User: The target is a TetR/AcrR family transcriptional regulator from Eubacteriales, and the binder is a 64-residue minibinder.

Target sequence: MNENDLRVIKTLEAVESSFLDMLEELPFEKITVRELSRRAKINTGTFYLHFQNIDDLHDRLIQVFLDKFIASMDYFPLFLTQPEQFLDKLKDTIHQNLDHCCRLFRHRDMSLSEPYLIKLLTKKIYESCPLENSRENDIRLEAVLTSLLHMNLKYDQECPEIIQKVFSDMIRGLF

Starting binder: SVKKLFKLVKKIPNDSPEKRELQRELLEALMKEAKKEGDEELYRRIAFFYLRRAVLGDDDDDDQ

Modelled complex:
């Protein structure tokens, strides 16, 4: 890695850090490239070399978060053998990151990120479990994971234990 | 109370950008207050509703 590559990486980190600070301080619609660039100590031309606009930066930060979120989960081997425990650990992971999710998805339709999240989860399950990579299992995983996301968002405030039971039964029945 | 205010804030119509932004700001304030009171269950209820509004939008899940 040469000095120009290092300088680019440090510039991107400064932009990201400044943007996250501004998300906590300002309404999203008040975040401008000019002010962000000023805080990150770059000119606006440098910002536009990497990002089309504030929305593009936001989307990339969400993807980085989802990558890290999934990578931190070391319990995917439990998915098939102990789905109850898998779902318990997943709930804890979600709860531990809930505040960050709320800040990061401020003014964002999370549904645009759902296909990417399902892709990451599916990959980790295939890597971690003795499950054949087949069209049938692709469909089973998509059905379970998509439903799990939506039902947690809809019912977690009411009956989290019921969600765990329903989905553990579903996983055991499908796989 | 925070719980009573949350019920009222959930009912704010989302028929304009201004009302959606108002609801969002109020939900964020309620989340902060629930955390300050140490009511983790209420905090999670508000936070999941906040995320649900961002993810599911209109009635996609309500039409069952």
């Amino acid at each position: 890695m040469n000095e120009n590559d290092l300088r680019v990486i440090k510039t991107l980190e400064a932009v990201e850090s400044s943007f996250l600070d501004m998300l906590e301080e300002l309404p999203f619609e008040k975040i401008t490239v000019r002010e962000l660039s000023r805080r990150a100590k770059i000119n606006t031309g440098t910002f536009y070399l990497h990002f089309q606009n504030i929305d593009d930066l936001h989307d990339r930060l969400i993807q980085v978060f989802l990558d890290k979120f999934i990578a931190s989960m070391d319990y995917f081997p439990l998915f098939l053998t102990q789905p109850e425990q898998f779902l318990d650990k997943l709930k804890d992971t979600i709860h531990q990151n809930l505040d960050h999710c709320c800040r990061l998805f401020r003014h964002r339709d999370m549904s645009l990120s759902e296909p990417y999240l399902i892709k990451l989860l599916t990959k980790k399950i295939y890597e971690s479990c003795p499950l054949e990579n087949s069209r049938e299992n692709d469909i089973r995983l998509e059905a379970v994971l998509t439903s799990l996301l939506h039902m947690n968002l809809k019912y977690d405030q009411e009956c989290p234990e019921i969600i765990q039971k329903v989905f553990s039964d579903m996983i055991r029945g499908l796989f | 109370s925070v719980k009573k205010l949350f019920k009222l804030v959930k009912k704010i119509p989302n028929d304009s950008p201004e009302k959606r932004e108002l609801q969002r700001e109020l939900l964020e304030a309620l989340m902060k207050e629930a955390k300050k009171e140490g009511d983790e269950e209420l905090y999670r209820r508000i936070a999941f509703f906040y995320l649900r509004r961002a993810v599911l939008g209109d009635d996609d899940d309500d039409d069952q």

What is the site like?

Model: It is mostly helical. The target's nonpolar L98, C102 and L153 lie among polar residues such as H95 and D99, beside a loop from R106 to D109. The binder meets them with its second and third helices. All structures and outcomes here are computed, and none is confirmed by experiment.

User: What do the binder substitutions K35->R and L56->F do?

Model: K35 forms a salt bridge with target D99, and L56 rests against target H150. The pair is predicted to be harmless but no gain, so the starting design remains the incumbent, the best so far. Arginine keeps the charge and the bridge, while F56 finds no steady partner.

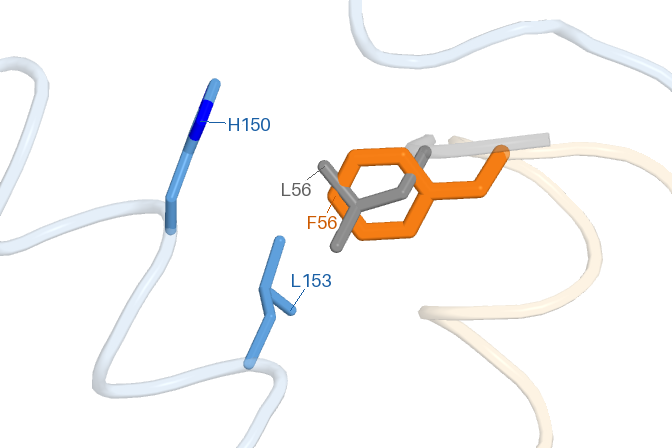
L56->F near target H150 and L153, with the old side chain gray, the new one orange and target residues blue. In every panel, a dashed line is a polar contact in that particular model; only those that persist from model to model count as bonds in the text.

User: What about Y43->A, A47->Y, F48->L and F49->Y?

Model: Y43 hydrogen-bonds to target D99, A47 touches target L98, and F48 sits among target I94, H95, L98, L153 and D156. F49 has no stable contact. This candidate is predicted to be harmful and has no reliable pose. Lost aromatic packing or crowding at position 47 could be responsible.

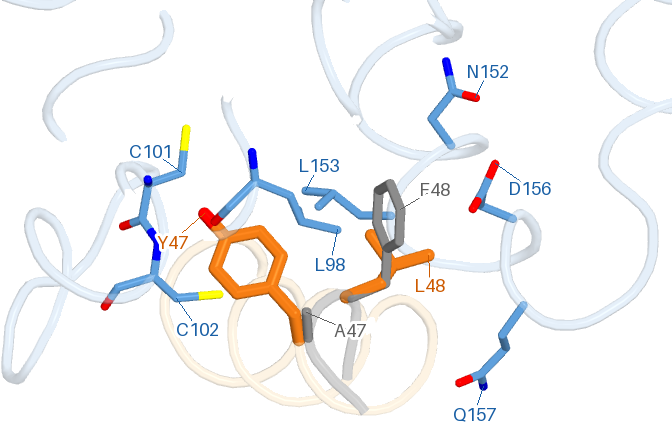
F48->L and A47->Y overlaid on the earlier pose, near target L98, C102 and L153.

User: And F6->S, E21->R, R24->I and R44->F?

Model: Binder E21 and R24 hydrogen-bond to target H107, R44 lies against target H95 and L98, and F6 has no steady target partner. The set is predicted to be harmful. The binder's placement becomes uncertain, so contacts cannot identify the cause.

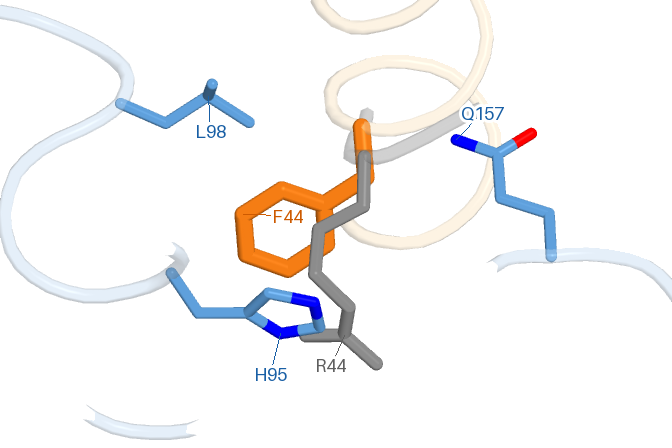
R44->F beside target H95, L98 and Q157.

User: What happens with F49->L alone?

Model: F49 makes no lasting target contact, and replacing it is predicted to be neutral. Leucine makes none either. A salt bridge appears between binder K32 and target E24, but the incumbent stays.

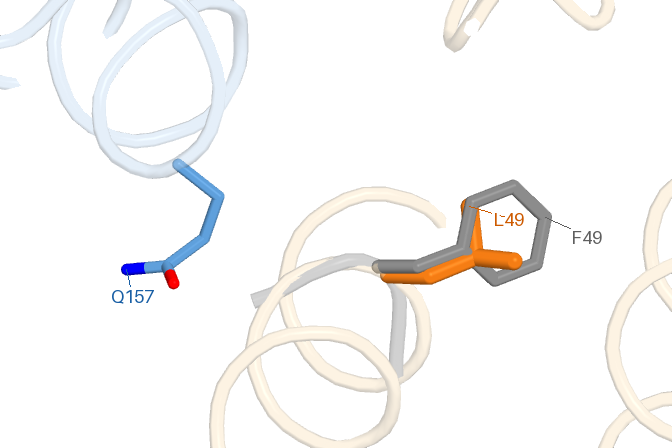
F49->L near target Q157.

User: How about M31->W, K35->Y, F48->L and L51->E?

Model: M31 touches target C102, K35 pairs with target D99, F48 spans target L98 and L153, and L51 meets target C101, C102 and F105. Together the substitutions are predicted to be harmful, leaving no dependable pose. Placing a charge in L51's nonpolar surroundings is one plausible cost.

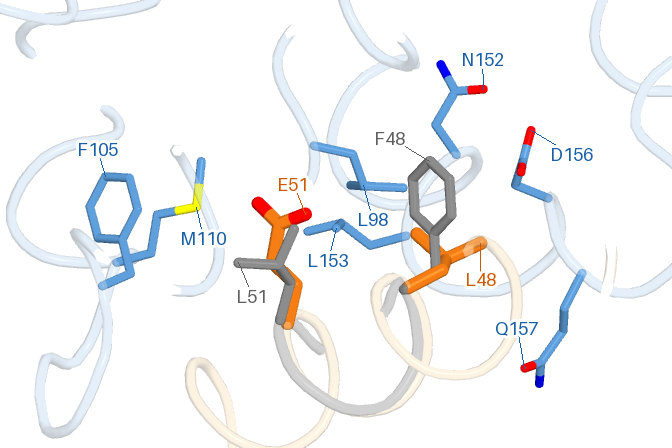
F48->L and L51->E overlaid on the earlier pose, near target L98, F105, M110 and L153.

User: And Y43->N by itself?

Model: Y43 hydrogen-bonds to target D99. This single substitution is predicted to be harmful, and the binder can no longer be placed with confidence. Asparagine can hydrogen-bond too, but probably lacks the reach and surface of tyrosine.

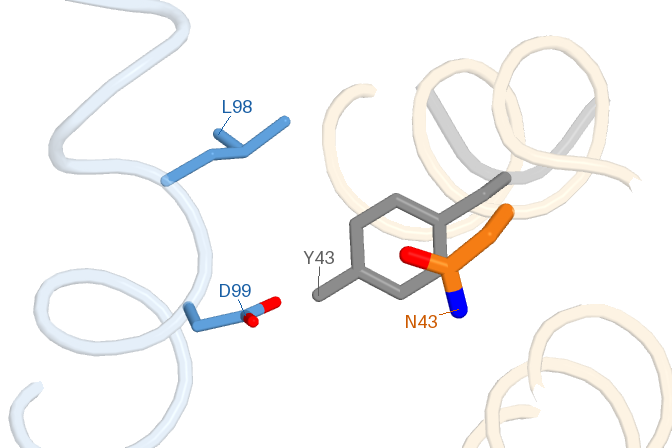
Y43->N beside target L98 and D99.

User: What does E28->W do?

Model: E28, on the second helix, leans on target R106 and forms a salt bridge with it. The substitution is predicted to be very helpful, and this candidate becomes the incumbent. W28 packs against target E24, C102, R103 and R106, while binder E25 takes over the bridge. The broad ring likely covers surface that glutamate cannot.

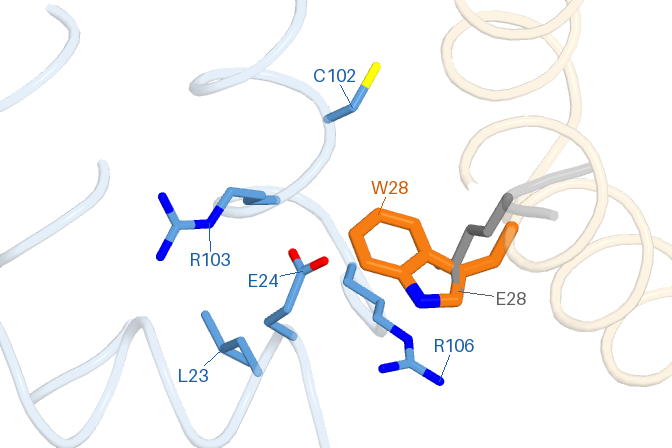
E28->W among target E24, C102, R103 and R106.

User: From there, what about W28->D, F48->Y, Y50->D and L51->K?

Model: W28, Y50 and L51 all touch target C102, and F48 lies against target L98 and L153. The combination is predicted to be very harmful. No trustworthy pose emerges, plausibly because charged groups replace so much of the packing around target C102.

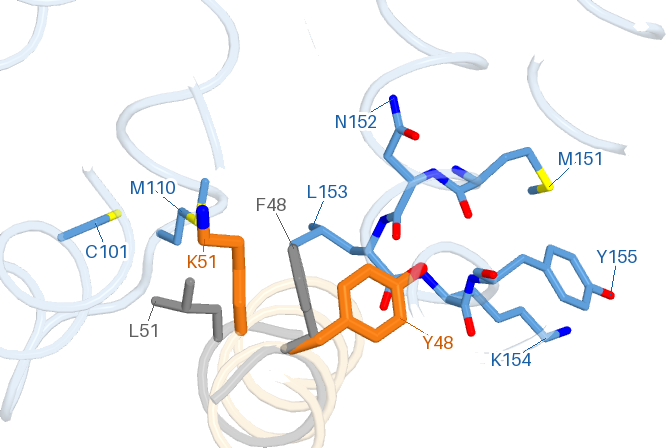
F48->Y and L51->K overlaid on the earlier pose, near target C101, M110 and L153.

User: And F48->T alone?

Model: F48 contacts target I94, H95, L98, L153 and D156. Threonine here is predicted to be harmful. Of those partners it keeps only L153, which suggests that this position needs a large side chain. New backbone hydrogen bonds elsewhere do not compensate.

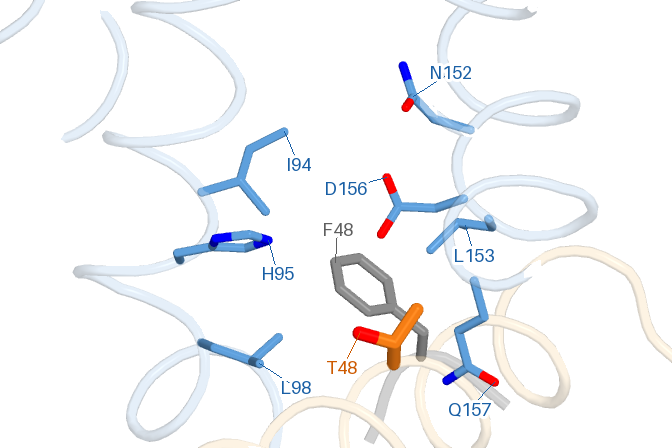
F48->T among target I94, H95, L98, L153 and D156.

User: What about L56->M?

Model: In the incumbent, L56 has no steady target contact. The substitution is predicted to be harmless, without benefit, and is not kept. Methionine only grazes target D109, probably too lightly to matter.

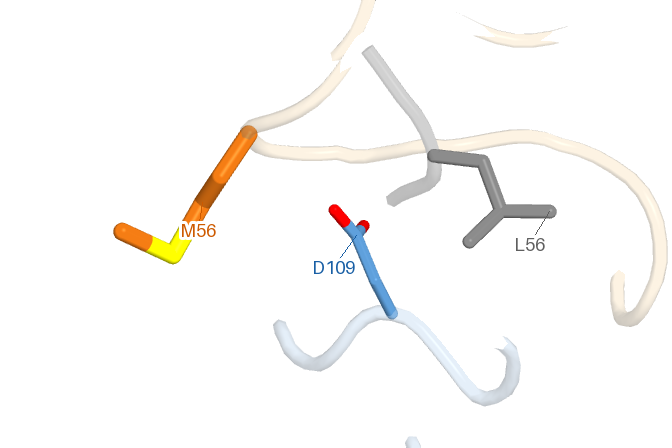
L56->M near target D109, with the old binder overlaid on the new pose.

User: How do E25->D, Y43->H, A47->H and Y50->F fare?

Model: The original residues contact target R106, D99, L98 and C102, respectively. This candidate is predicted to be very harmful, with no reliable placement. Losing Y43 may contribute, as its earlier replacement suggests, and histidine may crowd position 47.

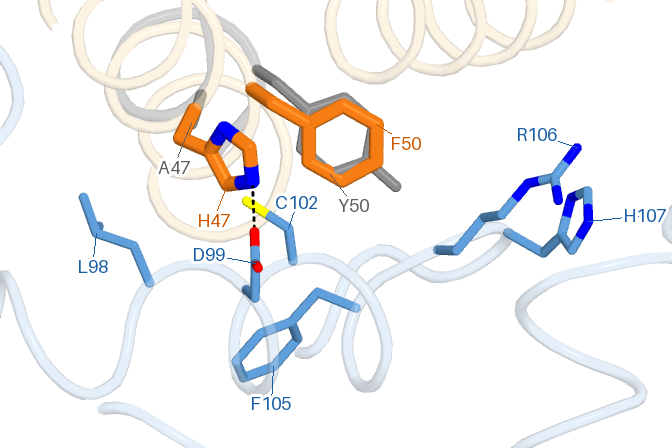
Y50->F and A47->H near target L98, D99, C102 and R106.

User: And E25->Y, W28->Y, R44->F and V55->R?

Model: E25 pairs with target R106, W28 covers the patch around target R103, R44 touches target H95, L98 and Q157, and V55 brushes target D109 and M110. The set is predicted to be harmful. Y25 loses the salt bridge, Y28 keeps most of the packing and hydrogen-bonds to target E24, and F44 retains its neighbours. R55 gains a bridge to target E114, which the lost bridge and the smaller ring at 28 may outweigh.

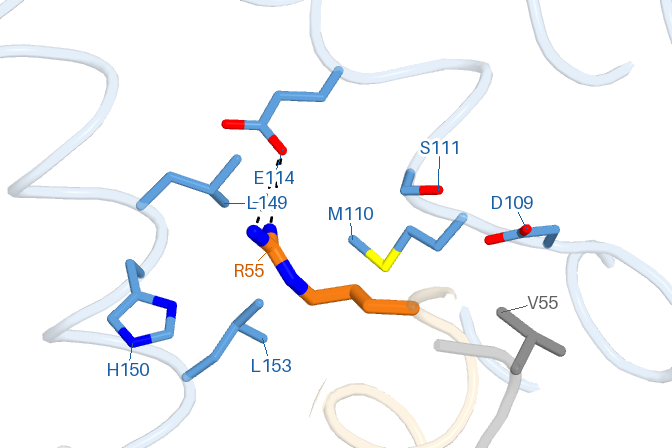
V55->R near target D109, M110 and E114, with the old binder overlaid on the new pose.

User: What about F48->Y with V55->Y?

Model: F48 occupies the patch around target H95, L98 and L153, while V55 hardly reaches target D109 and M110. The pair is predicted to be helpful, and both join W28 in the incumbent. Y48 keeps much of the packing and hydrogen-bonds to target H95. Y55 lies against target M110, S111 and H150 and hydrogen-bonds to target E114. Rings with polar tips seem to suit these mixed surfaces, though neither substitution can take the credit alone.

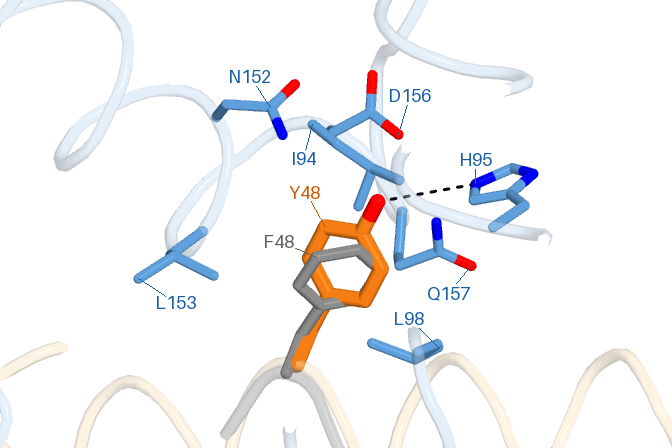
F48->Y among target H95, L98, N152, L153 and Q157.

User: What comes of W28->P, Y50->F, Y55->D and L56->M?

Model: W28 and Y50 meet target C102, Y55 has the contacts just described, and L56 touches target D109, with a backbone hydrogen bond. The result is predicted to be very harmful. P28 retains only target R106, which F50 also reaches, while D55 and M56 have no steady partners. Removing two large rings probably costs packing, and proline may distort the helix.

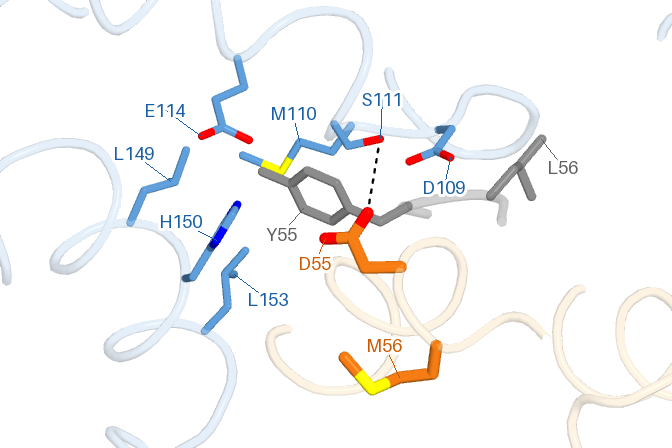
Y55->D and L56->M near target D109, M110, E114 and H150.

User: And L56->M alone on this incumbent?

Model: L56 here contacts target D109. The change is predicted to be neutral, so the incumbent stands. M56 loses that contact, which suggests it contributes little.

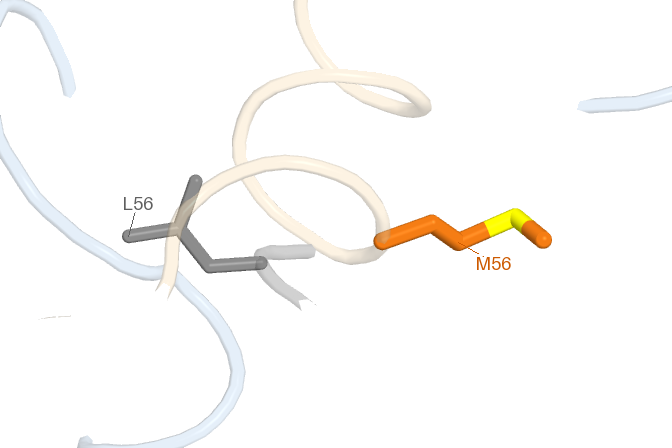
L56->M with the old binder overlaid on the new pose and no target residue close enough to draw.

User: What if L8->A accompanies L56->M?

Model: L8, on the first helix, has no stable target contact, and L56 touches target D109. This is predicted to be harmless but no advance, and is not carried forward. A8 has no target partner either, while M56 this time preserves the contact and its backbone hydrogen bond.

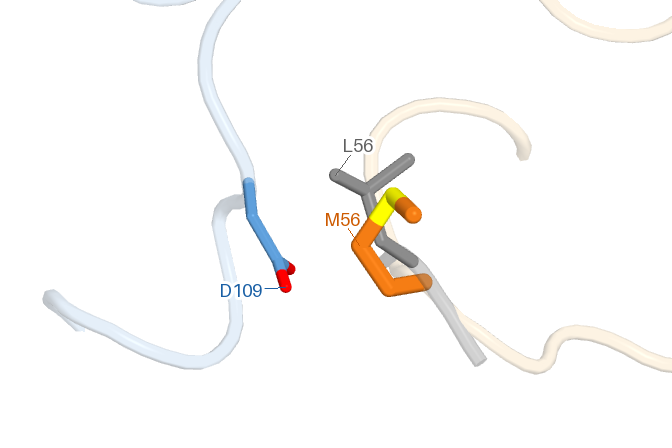
L56->M beside target D109.

User: And W28->L with L56->M?

Model: W28 packs against target E24, C102, R103 and R106, and L56 against target D109. This candidate is predicted to be very harmful. L28 holds only target C102 and R106, M56 has no steady partner, and binder K35 loses its bridge to target D99. Since L56->M alone is neutral, the damage points to position 28, where leucine likely lacks tryptophan's breadth.

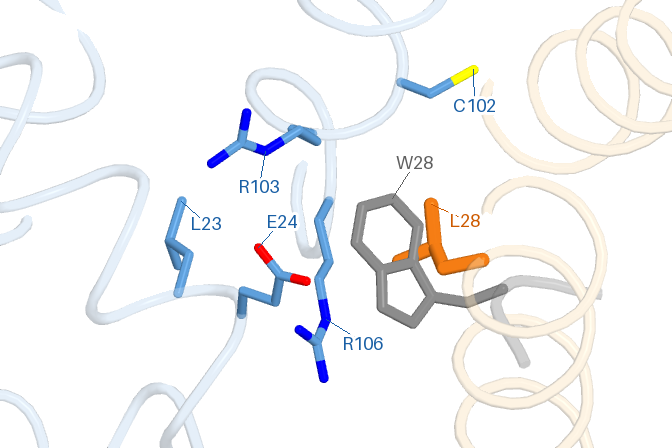
W28->L among target E24, C102, R103 and R106.

User: What about Y50->F, A54->R, L56->M and D63->S?

Model: Y50 touches target C102, A54 shares a backbone hydrogen bond with target M110, L56 meets target D109, and D63 sits near the like-charged target E158. The set is predicted to be helpful and gives a new incumbent. R54 keeps the backbone bond, forms a salt bridge with target D109, and hydrogen-bonds to the backbone of target F105, R106 and R108. F50 touches target C102 and R106, M56 rests on target H150 and K154, and S63 has no steady contact. Arginine's hold on the loop is a plausible reason, as is reduced repulsion, but neither is isolated.

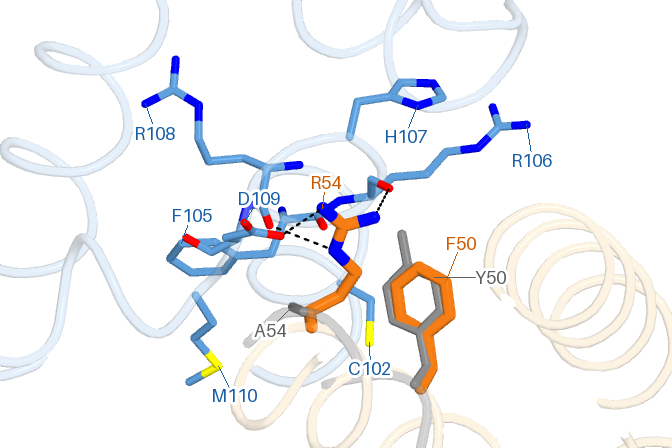
A54->R and Y50->F near target C102, F105, R106, R108, D109 and M110.

User: Which design is best overall?

Model: That incumbent, which is predicted to be far better than the start. It carries E28->W, F48->Y, Y50->F, A54->R, V55->Y, L56->M and D63->S.

Final binder: SVKKLFKLVKKIPNDSPEKRELQRELLWALMKEAKKEGDEELYRRIAYFFLRRRYMGDDDDDSQ

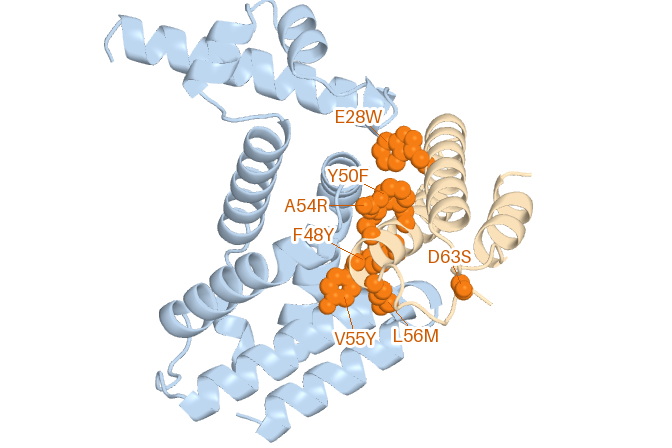
The whole final complex, with the target pale blue, the binder pale orange and side chains that differ from the start as orange spheres.

User: What does this target want from a binder?

Model: The predictions favor large aromatic side chains backed by polar contacts. The clearest cases are tryptophan at binder position 28, against target E24, C102, R103 and R106; tyrosine at 43, reaching target D99; and an aromatic ring at 48, among target H95, L98 and L153. Grouped substitutions also support tyrosine at 55, near target M110 and E114, and arginine at 54, along the target loop. Binder M31 and L51 supply nonpolar packing, flanked by salt bridges from E25 and K35.

Binder positions 8, 49 and 56 tolerate the nonpolar replacements tried. The predictions disfavor shrinking positions 28, 43 or 48 and, less certainly, adding bulk at 47 or charge at 50 and 51.